# Recognizing an acidic helical surface on a carrier protein

The site on this carrier domain-containing protein from Weeksellaceae poses a mixed chemical problem. Exposed methionines and valines lie beside carboxylates, so a binder must cover a greasy patch while compensating polar groups for the water they lose. The binder here was an antibody Fv. All structures and binding outcomes came from computation rather than measurement.

Target: MSVNEFIKNFQSQLENTDTAIEPETAYSKESYWDSLTAMVIKVMIEDEYGVDIEPEQITAFKDINELYSFIVEKKQ

Starting Fv: VH: QVQLVQSGAEVKKPGSSVKVSCKASGYTFTDYAISWVRQAPGQGLEWIGGIRIYNDRINYNAKFQGRVTITVDKSTTTAYMELSSLRSEDTAVYFCARLDHFRYRRGMDVWGQGTTVTVSS VL: DIQMTQSPSSLSASVGDRVTITCKASQSTVLGTAWYQQKPGKAPKFLIYAASNLESGVPDRFSGSGSGTDFTLTISSLQPEDFATYFCQQRRFRKFTFGQGTKLEIK

Predicted complex (target, then binder):
């Protein structure tokens, strides 16, 4: 699996699926970030990657890179 | 117009198998998942399992694990559900329904008309 | 797995009434619930997703609310076509669970 595939999965959960998402995107600072979005990302991560992560943890990561690195580490 | 059309009613003996088809039309088949749900007479809805068409990922309700097989033919945009070792308590209407596999906040937005399966001796 | 318990199991009401149906999850649902309407002999019809969002074409007399474990479906002024059975549904861990249903009957 790759960070680019993760970005596609992440983008798909947003209301605007064309929102620019890059590895360095600080998603929790963006206007689309709210409690529902964090919950949807949690469900996507559970279903796609088999990792149980709380919305608060997801929100606390600096950017996509940090979130993705955590997911990869937890899958091991 | 988005549509799911299911195969016709079946009457089966205990111990046999049934295979129900669900023909999808009016949308990009690989953009959605197909779920199977049954309803015994006078009872509620029971999820059987589903398939994400994009990557062929299948999930079953543990109750049916080992007796159910879900398959898909992408060339005919048709999904199938086969239930084996039939018992009288498998008598139900079997529905297929589609689900957007990219948008987790959505539900089962389009349903087939249902297929009545009767299991009797 | 998360169990969904609906209340009441059946309900009699008149046209024009305000009706409330509840759904309780055995543990917190992450995405809230979906709600479906089913008329006798027909497939379920999708009404509400993520607890409170109406599907396109659903009349605005339908509304949903709730979070965590407790969810409600409300019909503000019951119409003749609303007599049906209503189901809540949740999704978690690639699996779906329906409530047992609430049958809404004409008084």
């Amino acid at each position: 699996m790759s960070v680019n595939e993760f970005i596609k999965n992440f983008q798909s959960q947003l209301e605007n699926t064309d929102t620019a998402i890059e590895p360095e995107t600080a998603y929790s600072k963006e206007s689309y970030w709210d409690s529902l979005t964090a919950m949807v990302i949690k469900v996507m991560i559970e279903d796609e990657y088999g990792v149980d992560i709380e919305p608060e943890q997801i929100t606390a990561f600096k950017d996509i890179n940090e979130l993705y690195s955590f997911i990869v580490e937890k899958k091991q | 117009q988005v549509q799911l059309v299911q195969s016709g009613a079946e009457v089966k003996k205990p111990g046999s198998s049934v295979k129900v088809s669900c023909k999808a039309s009016g949308y990009t088949f690989t953009d959605y998942a197909i779920s199977w749900v049954r309803q015994a007479p006078g009872q509620g809805l029971e999820w059987i399992g589903g398939i994400r068409i994009y990557n062929d990922r299948i999930n079953y309700n543990a109750k049916f694990q080992g007796r159910v097989t879900i398959t898909v033919d992408k060339s005919t945009t048709t999904a199938y559900m086969e239930l084996s070792s039939l018992r009288s308590e498998d008598t139900a209407v079997y529905f297929c329904a589609r689900l957007d596999h990219f948008r987790y906040r959505r539900g089962m937005d389009v349903w087939g008309q249902g297929t009545t399966v009767t299991v009797s001796s | 797995d998360i169990q969904m318990t609906q209340s009441p199991s059946s309900l009699s009401a008149s046209v024009g009434d305000r009706v409330t149906i509840t759904c309780k999850a055995s543990q917190s649902t992450v995405l809230g619930t979906a709600w479906y309407q089913q008329k006798p002999g027909k497939a379920p019809k999708f009404l509400i997703y993520a607890a409170s969002n109406l599907e396109s074409g659903v009349p605005d007399r339908f509304s949903g609310s709730g979070s965590g474990t407790d969810f409600t479906l409300t019909i503000s002024s019951l119409q003749p076509e609303d007599f049906a059975t209503y189901f809540c549904q949740q999704r978690r861990f690639r699996k779906f669970t329906f409530g047992q249903g609430t049958k809404l009957e004409i008084k």

Binder residues are marked HC (heavy chain) or LC (light chain) and numbered sequentially along each chain. Unmarked residues belong to the target. Each step mutated the incumbent, the best design so far, and was compared with it.

## 1. HC F102L + HC R103Y

HC Phe102 lay against Ser12 and made a backbone hydrogen bond to Gln13, while HC Arg103 touched Thr17. Predicted affinity was essentially unchanged, and the starting design remained the incumbent. In a shifted pose, HC Leu102 met Gln13 and HC Tyr103 took over Val43 and Met44 from HC Tyr104, suggesting that one tyrosine had simply replaced another.

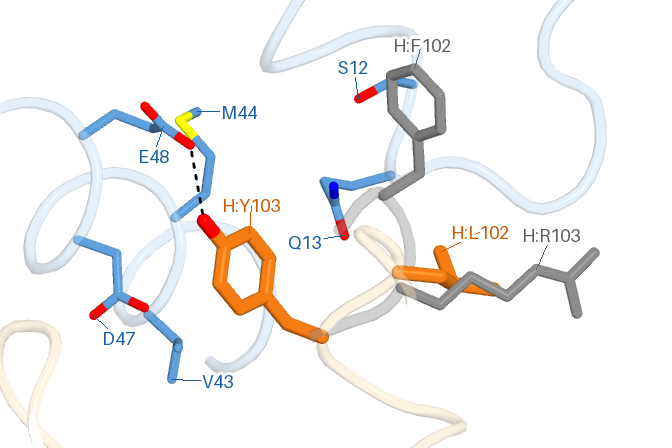
HC F102L + HC R103Y near Gln13, Val43 and Met44, with old side chains gray (overlaid on the new pose), new ones orange and target residues blue. Only one of the repeated predictions is pictured each time, with dashes for its possible hydrogen bonds; a bond that most other predictions lack is treated as absent in the text.

## 2. HC R52M + HC R105D

HC Arg52 formed a salt bridge with Glu48, and HC Arg105 paired with Glu15 while contacting Gln13 and Val40. Computed binding went down. No reliable pose emerged, but losing two cations and adding a carboxylate plausibly suited this acidic surface poorly.

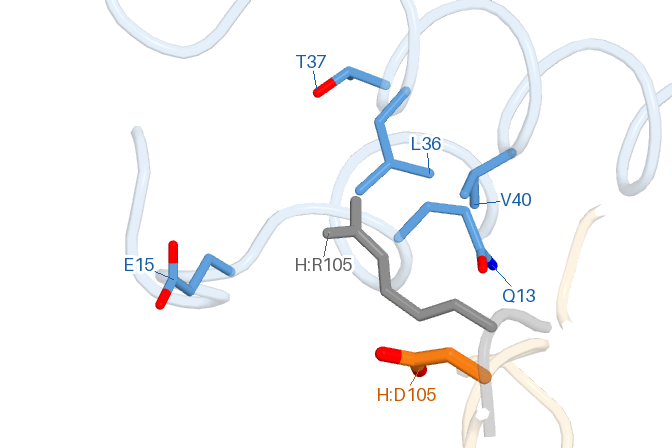
HC R105D with Gln13, Glu15 and Val40.

## 3. HC N55Y + LC R94G

HC Asn55 had no persistent contact, whereas LC Arg94 rested on Asp47 and hydrogen-bonded to it. Predicted affinity increased greatly, and both mutations entered the incumbent. The pose shifted, with HC Tyr55 lying across Glu5 and Asn9 and hydrogen-bonding to the latter. LC Gly94 kept a backbone bond to Asp47. Added aromatic contact and reduced crowding may both have helped, but their shares could not be separated.

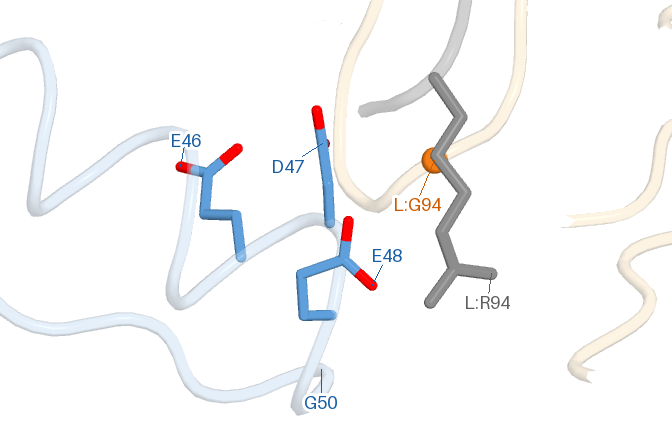
LC R94G beside Glu46, Asp47 and Glu48.

## 4. HC F102Y + HC Y104I

HC Phe102 touched Ser12, and HC Tyr104 now touched Leu36. The variant underperformed in silico. HC Tyr102 hydrogen-bonded to Lys8, and HC Ile104 reached Val40, Val43 and Met44. However, the HC CDR2 loop lost packing against Lys8, Asn9 and Glu48, which perhaps outweighed those gains.

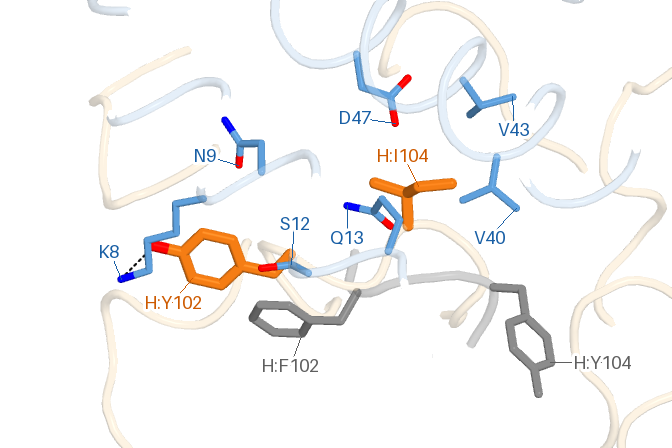
HC F102Y + HC Y104I near Lys8, Ser12 and Val43, with the old binder overlaid on the new pose.

## 5. HC R103N + LC L31F

HC Arg103 ran along Gln13, Leu14 and Glu15, hydrogen-bonding to Gln13, while LC Leu31 covered Met39, Val40 and Val43. The predicted effect was strongly negative. LC Phe31 kept the same partners, but HC Asn103 held none steadily. Losing the arginine's reach was a likely cause, although the larger ring may also have fitted poorly.

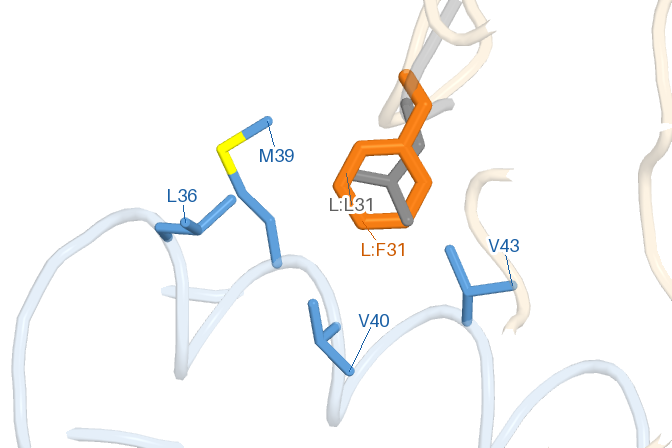
LC L31F with Met39, Val40 and Val43.

## 6. HC F102L + HC R106M

HC Phe102 met Ser12, and HC Arg106 combined a salt bridge to Asp47, a hydrogen bond to Gln13 and contact with Val43. Computed binding went down sharply. HC Leu102 only grazed the target, and HC Met106 retained just Val43. Methionine can mimic arginine's nonpolar stem but not its charged head, which probably mattered here.

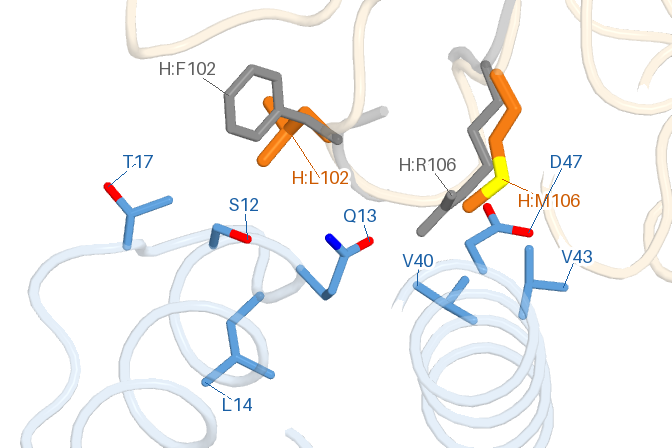
HC F102L + HC R106M with Ser12, Gln13, Val43 and Asp47.

## 7. HC Y55W + LC F93S

HC Tyr55 engaged Glu5 and Asn9, while LC Phe93 lay over Glu46, Gly50 and Asp52. This was a far poorer predicted binder. HC Trp55 preserved the tyrosine's contacts, but LC Ser93 offered only a backbone bond to Asp47, and the pose moved. The missing phenyl ring seemed the likelier cause, though tryptophan's bulk could have contributed.

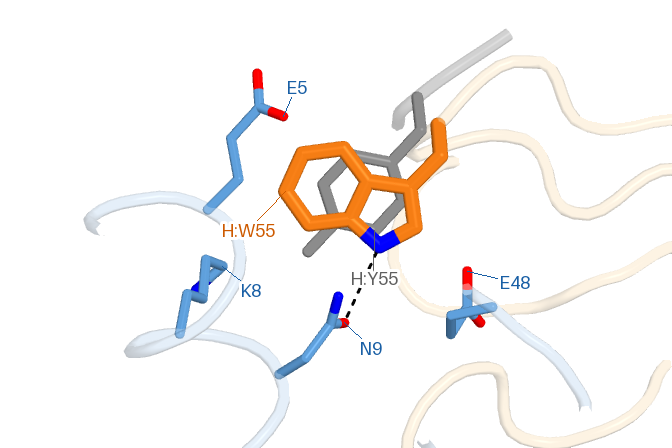
HC Y55W beside Glu5, Lys8 and Asn9.

## 8. HC R52L + HC R103G

HC Arg52 paired with Glu48, and HC Arg103 held the stretch from Gln13 to Glu15. Predicted affinity decreased steeply. Neither replacement kept a lasting contact, and HC His101 lost its backbone bond to Gln13. Two separate polar anchors had apparently been removed together.

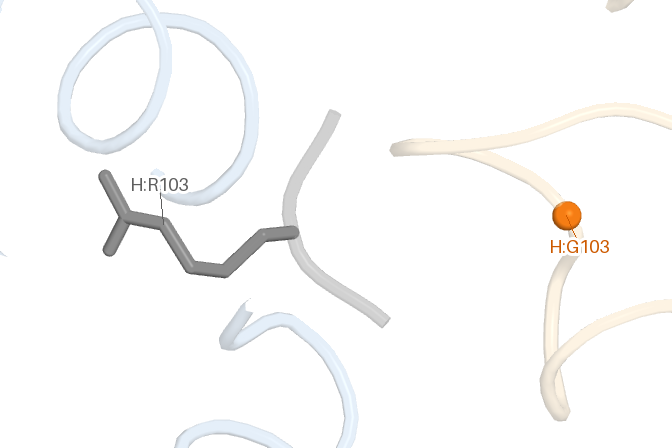
HC R103G, with the old binder overlaid on the new pose and no target residue close enough to draw.

## 9. HC Y55F + LC V30S

HC Tyr55 hydrogen-bonded to Asn9, and LC Val30 nestled against Met39, Lys42 and Val43. The predicted effect was negative. HC Phe55 kept its packing but lost the hydrogen bond, while LC Ser30 touched only Met39. Either the missing tyrosine hydroxyl or the reduced nonpolar cover could account for this.

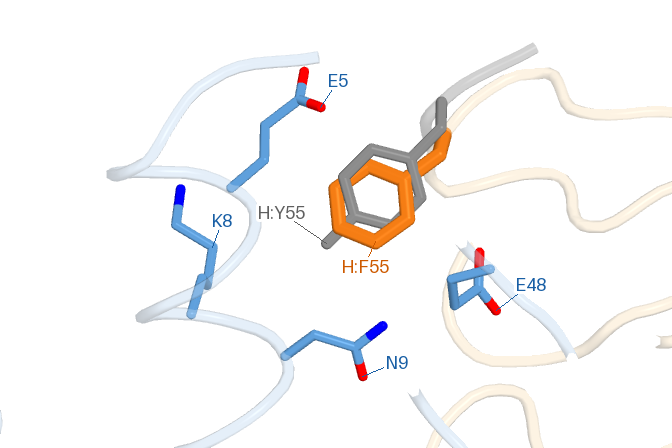
HC Y55F near Glu5 and Asn9.

## 10. LC R91G + LC F93E

LC Arg91 made a salt bridge to Asp47, and LC Phe93 covered Glu46, Gly50 and Asp52. The pair underperformed by a wide margin in silico. Its pose was uncertain, but removing a cation and placing glutamate among carboxylates would be expected to cause repulsion.

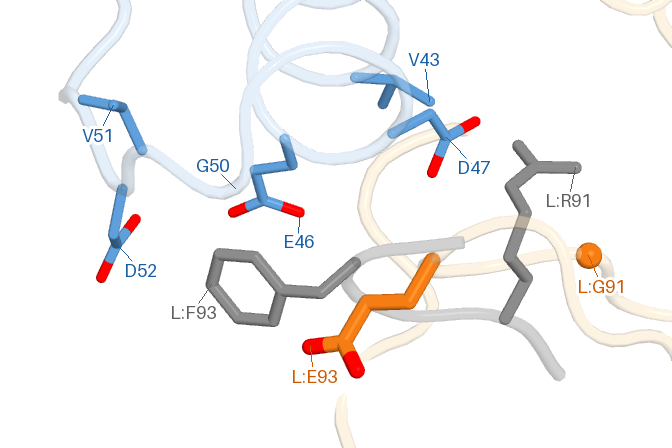
LC R91G + LC F93E with Glu46, Asp47 and Asp52.

## 11. LC L31W + LC G94S

LC Leu31 sat on Met39, Val40 and Val43, and the backbone of LC Gly94 bonded to Asp47. Computed binding went down a long way. LC Ser94 kept that bond, but LC Trp31 lacked the Val40 contact, and the shifted pose cost packing in HC CDR2. Extra bulk at either position may have displaced the Fv.

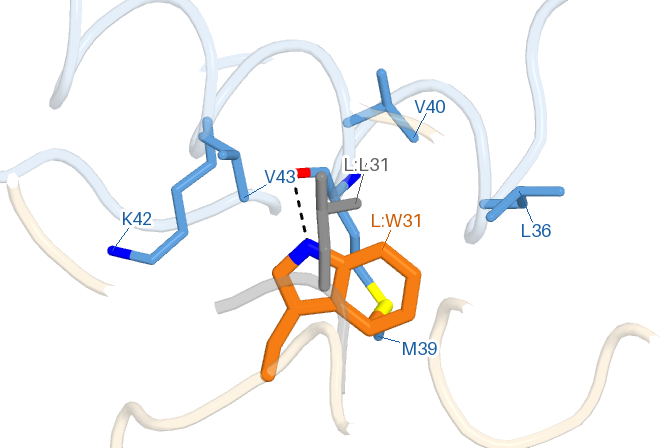
LC L31W near Met39, Val40 and Val43, with the old binder overlaid on the new pose.

## 12. HC D100I + HC Y104I

HC Asp100 had no regular partner on the target, and HC Tyr104 leaned on Leu36. The variant outperformed the incumbent in silico and replaced it. HC Ile100 also made no steady contact, and HC Ile104 merely brushed Leu36 and Val40, although LC Phe93 gained a backbone bond to Asp47. The contacts explained little. Removing a negative charge may have helped against an acidic target.

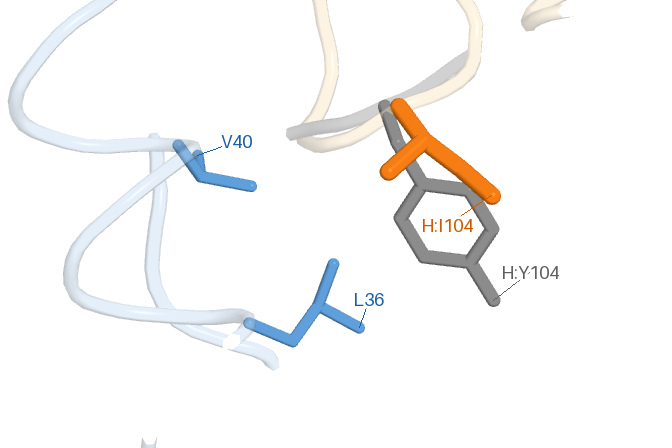
HC Y104I with Leu36 and Val40.

## 13. HC R103S + LC R91G

HC Arg103 now hydrogen-bonded to Thr37 as well as Gln13, and LC Arg91 bridged Glu46 and Asp47. The result was a much poorer predicted binder. No dependable pose was obtained, so the loss of anchoring from both chains remained an inference.

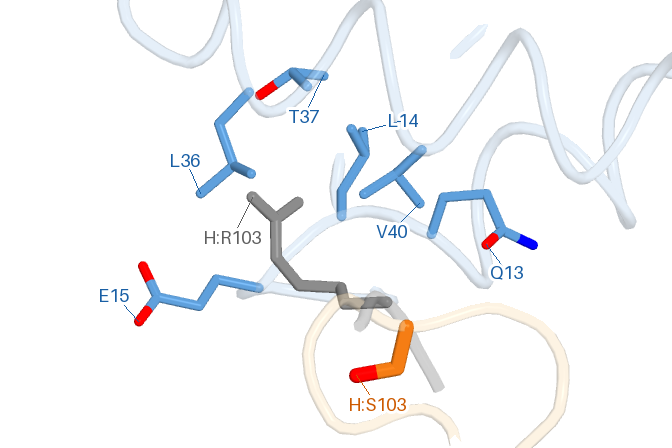
HC R103S with Gln13, Glu15 and Thr37.

## 14. HC Y55R + HC R103S

HC Tyr55 rested on Glu5 and Asn9, while HC Arg103 spanned Gln13, Leu14, Glu15 and Thr37. Predicted affinity decreased. HC Arg55 formed a salt bridge with Glu5 but left Asn9, and HC Ser103 kept only a backbone bond to Gln13. The new ion pair apparently could not repay those losses.

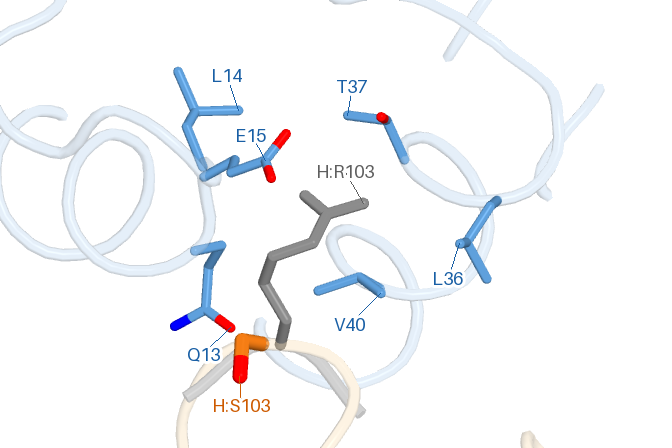
HC R103S near Gln13, Leu14 and Glu15.

## 15. HC R57H + LC F93S

HC Arg57 bridged Glu5 and Glu48, and LC Phe93 still covered Glu46, Gly50 and Asp52. Computed binding went down. HC His57 managed only a hydrogen bond to Glu5, and LC Ser93 a backbone bond to Asp47. Lost charge pairing and lost aromatic packing were both plausible causes.

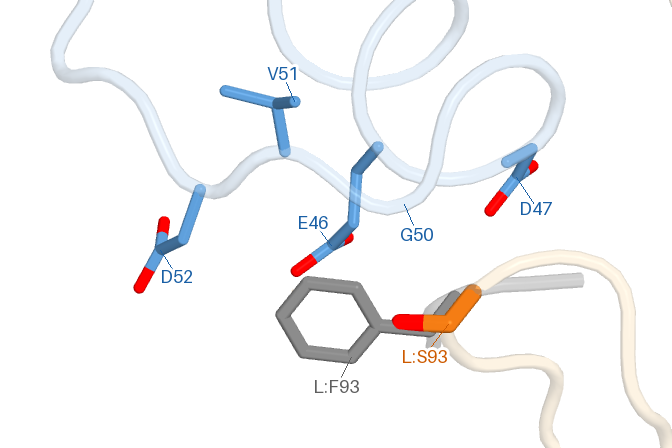
LC F93S with Glu46, Gly50 and Asp52.

## What the target asks of a binder

The best design came from step 12. It carried HC N55Y + HC D100I + HC Y104I + LC R94G and was a far better predicted binder than the start.

Final Fv: VH: QVQLVQSGAEVKKPGSSVKVSCKASGYTFTDYAISWVRQAPGQGLEWIGGIRIYYDRINYNAKFQGRVTITVDKSTTTAYMELSSLRSEDTAVYFCARLIHFRIRRGMDVWGQGTTVTVSS VL: DIQMTQSPSSLSASVGDRVTITCKASQSTVLGTAWYQQKPGKAPKFLIYAASNLESGVPDRFSGSGSGTDFTLTISSLQPEDFATYFCQQRRFGKFTFGQGTKLEIK

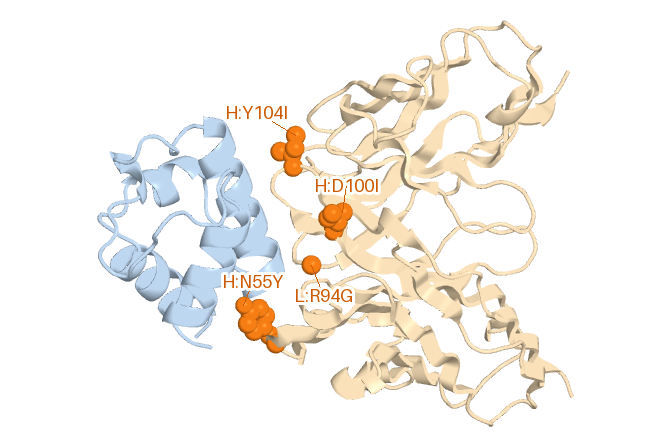
The final complex, with the target pale blue, the binder pale orange and side chains that differ from the start as orange spheres.

The predictions favored long cationic side chains facing the carboxylates: HC Arg52 and HC Arg57 at Glu48, HC Arg106 at Asp47, and LC Arg91 at Glu46 and Asp47. In the final pose, HC Arg103 added a grip on Gln13 and the adjoining loop.

They also favored moderately sized aliphatic residues, LC Val30 and LC Leu31, over Met39 and Val43, with aromatic rings at HC Tyr55 and LC Phe93. Glycine at LC 94 and isoleucines at HC 100 and HC 104 accompanied the gains. Because mutations came in pairs, each individual preference remained an inference.

The changes to avoid, on these predictions, were removing engaged arginines, adding carboxylates, trading nonpolar contacts for serine and placing large rings at LC 31.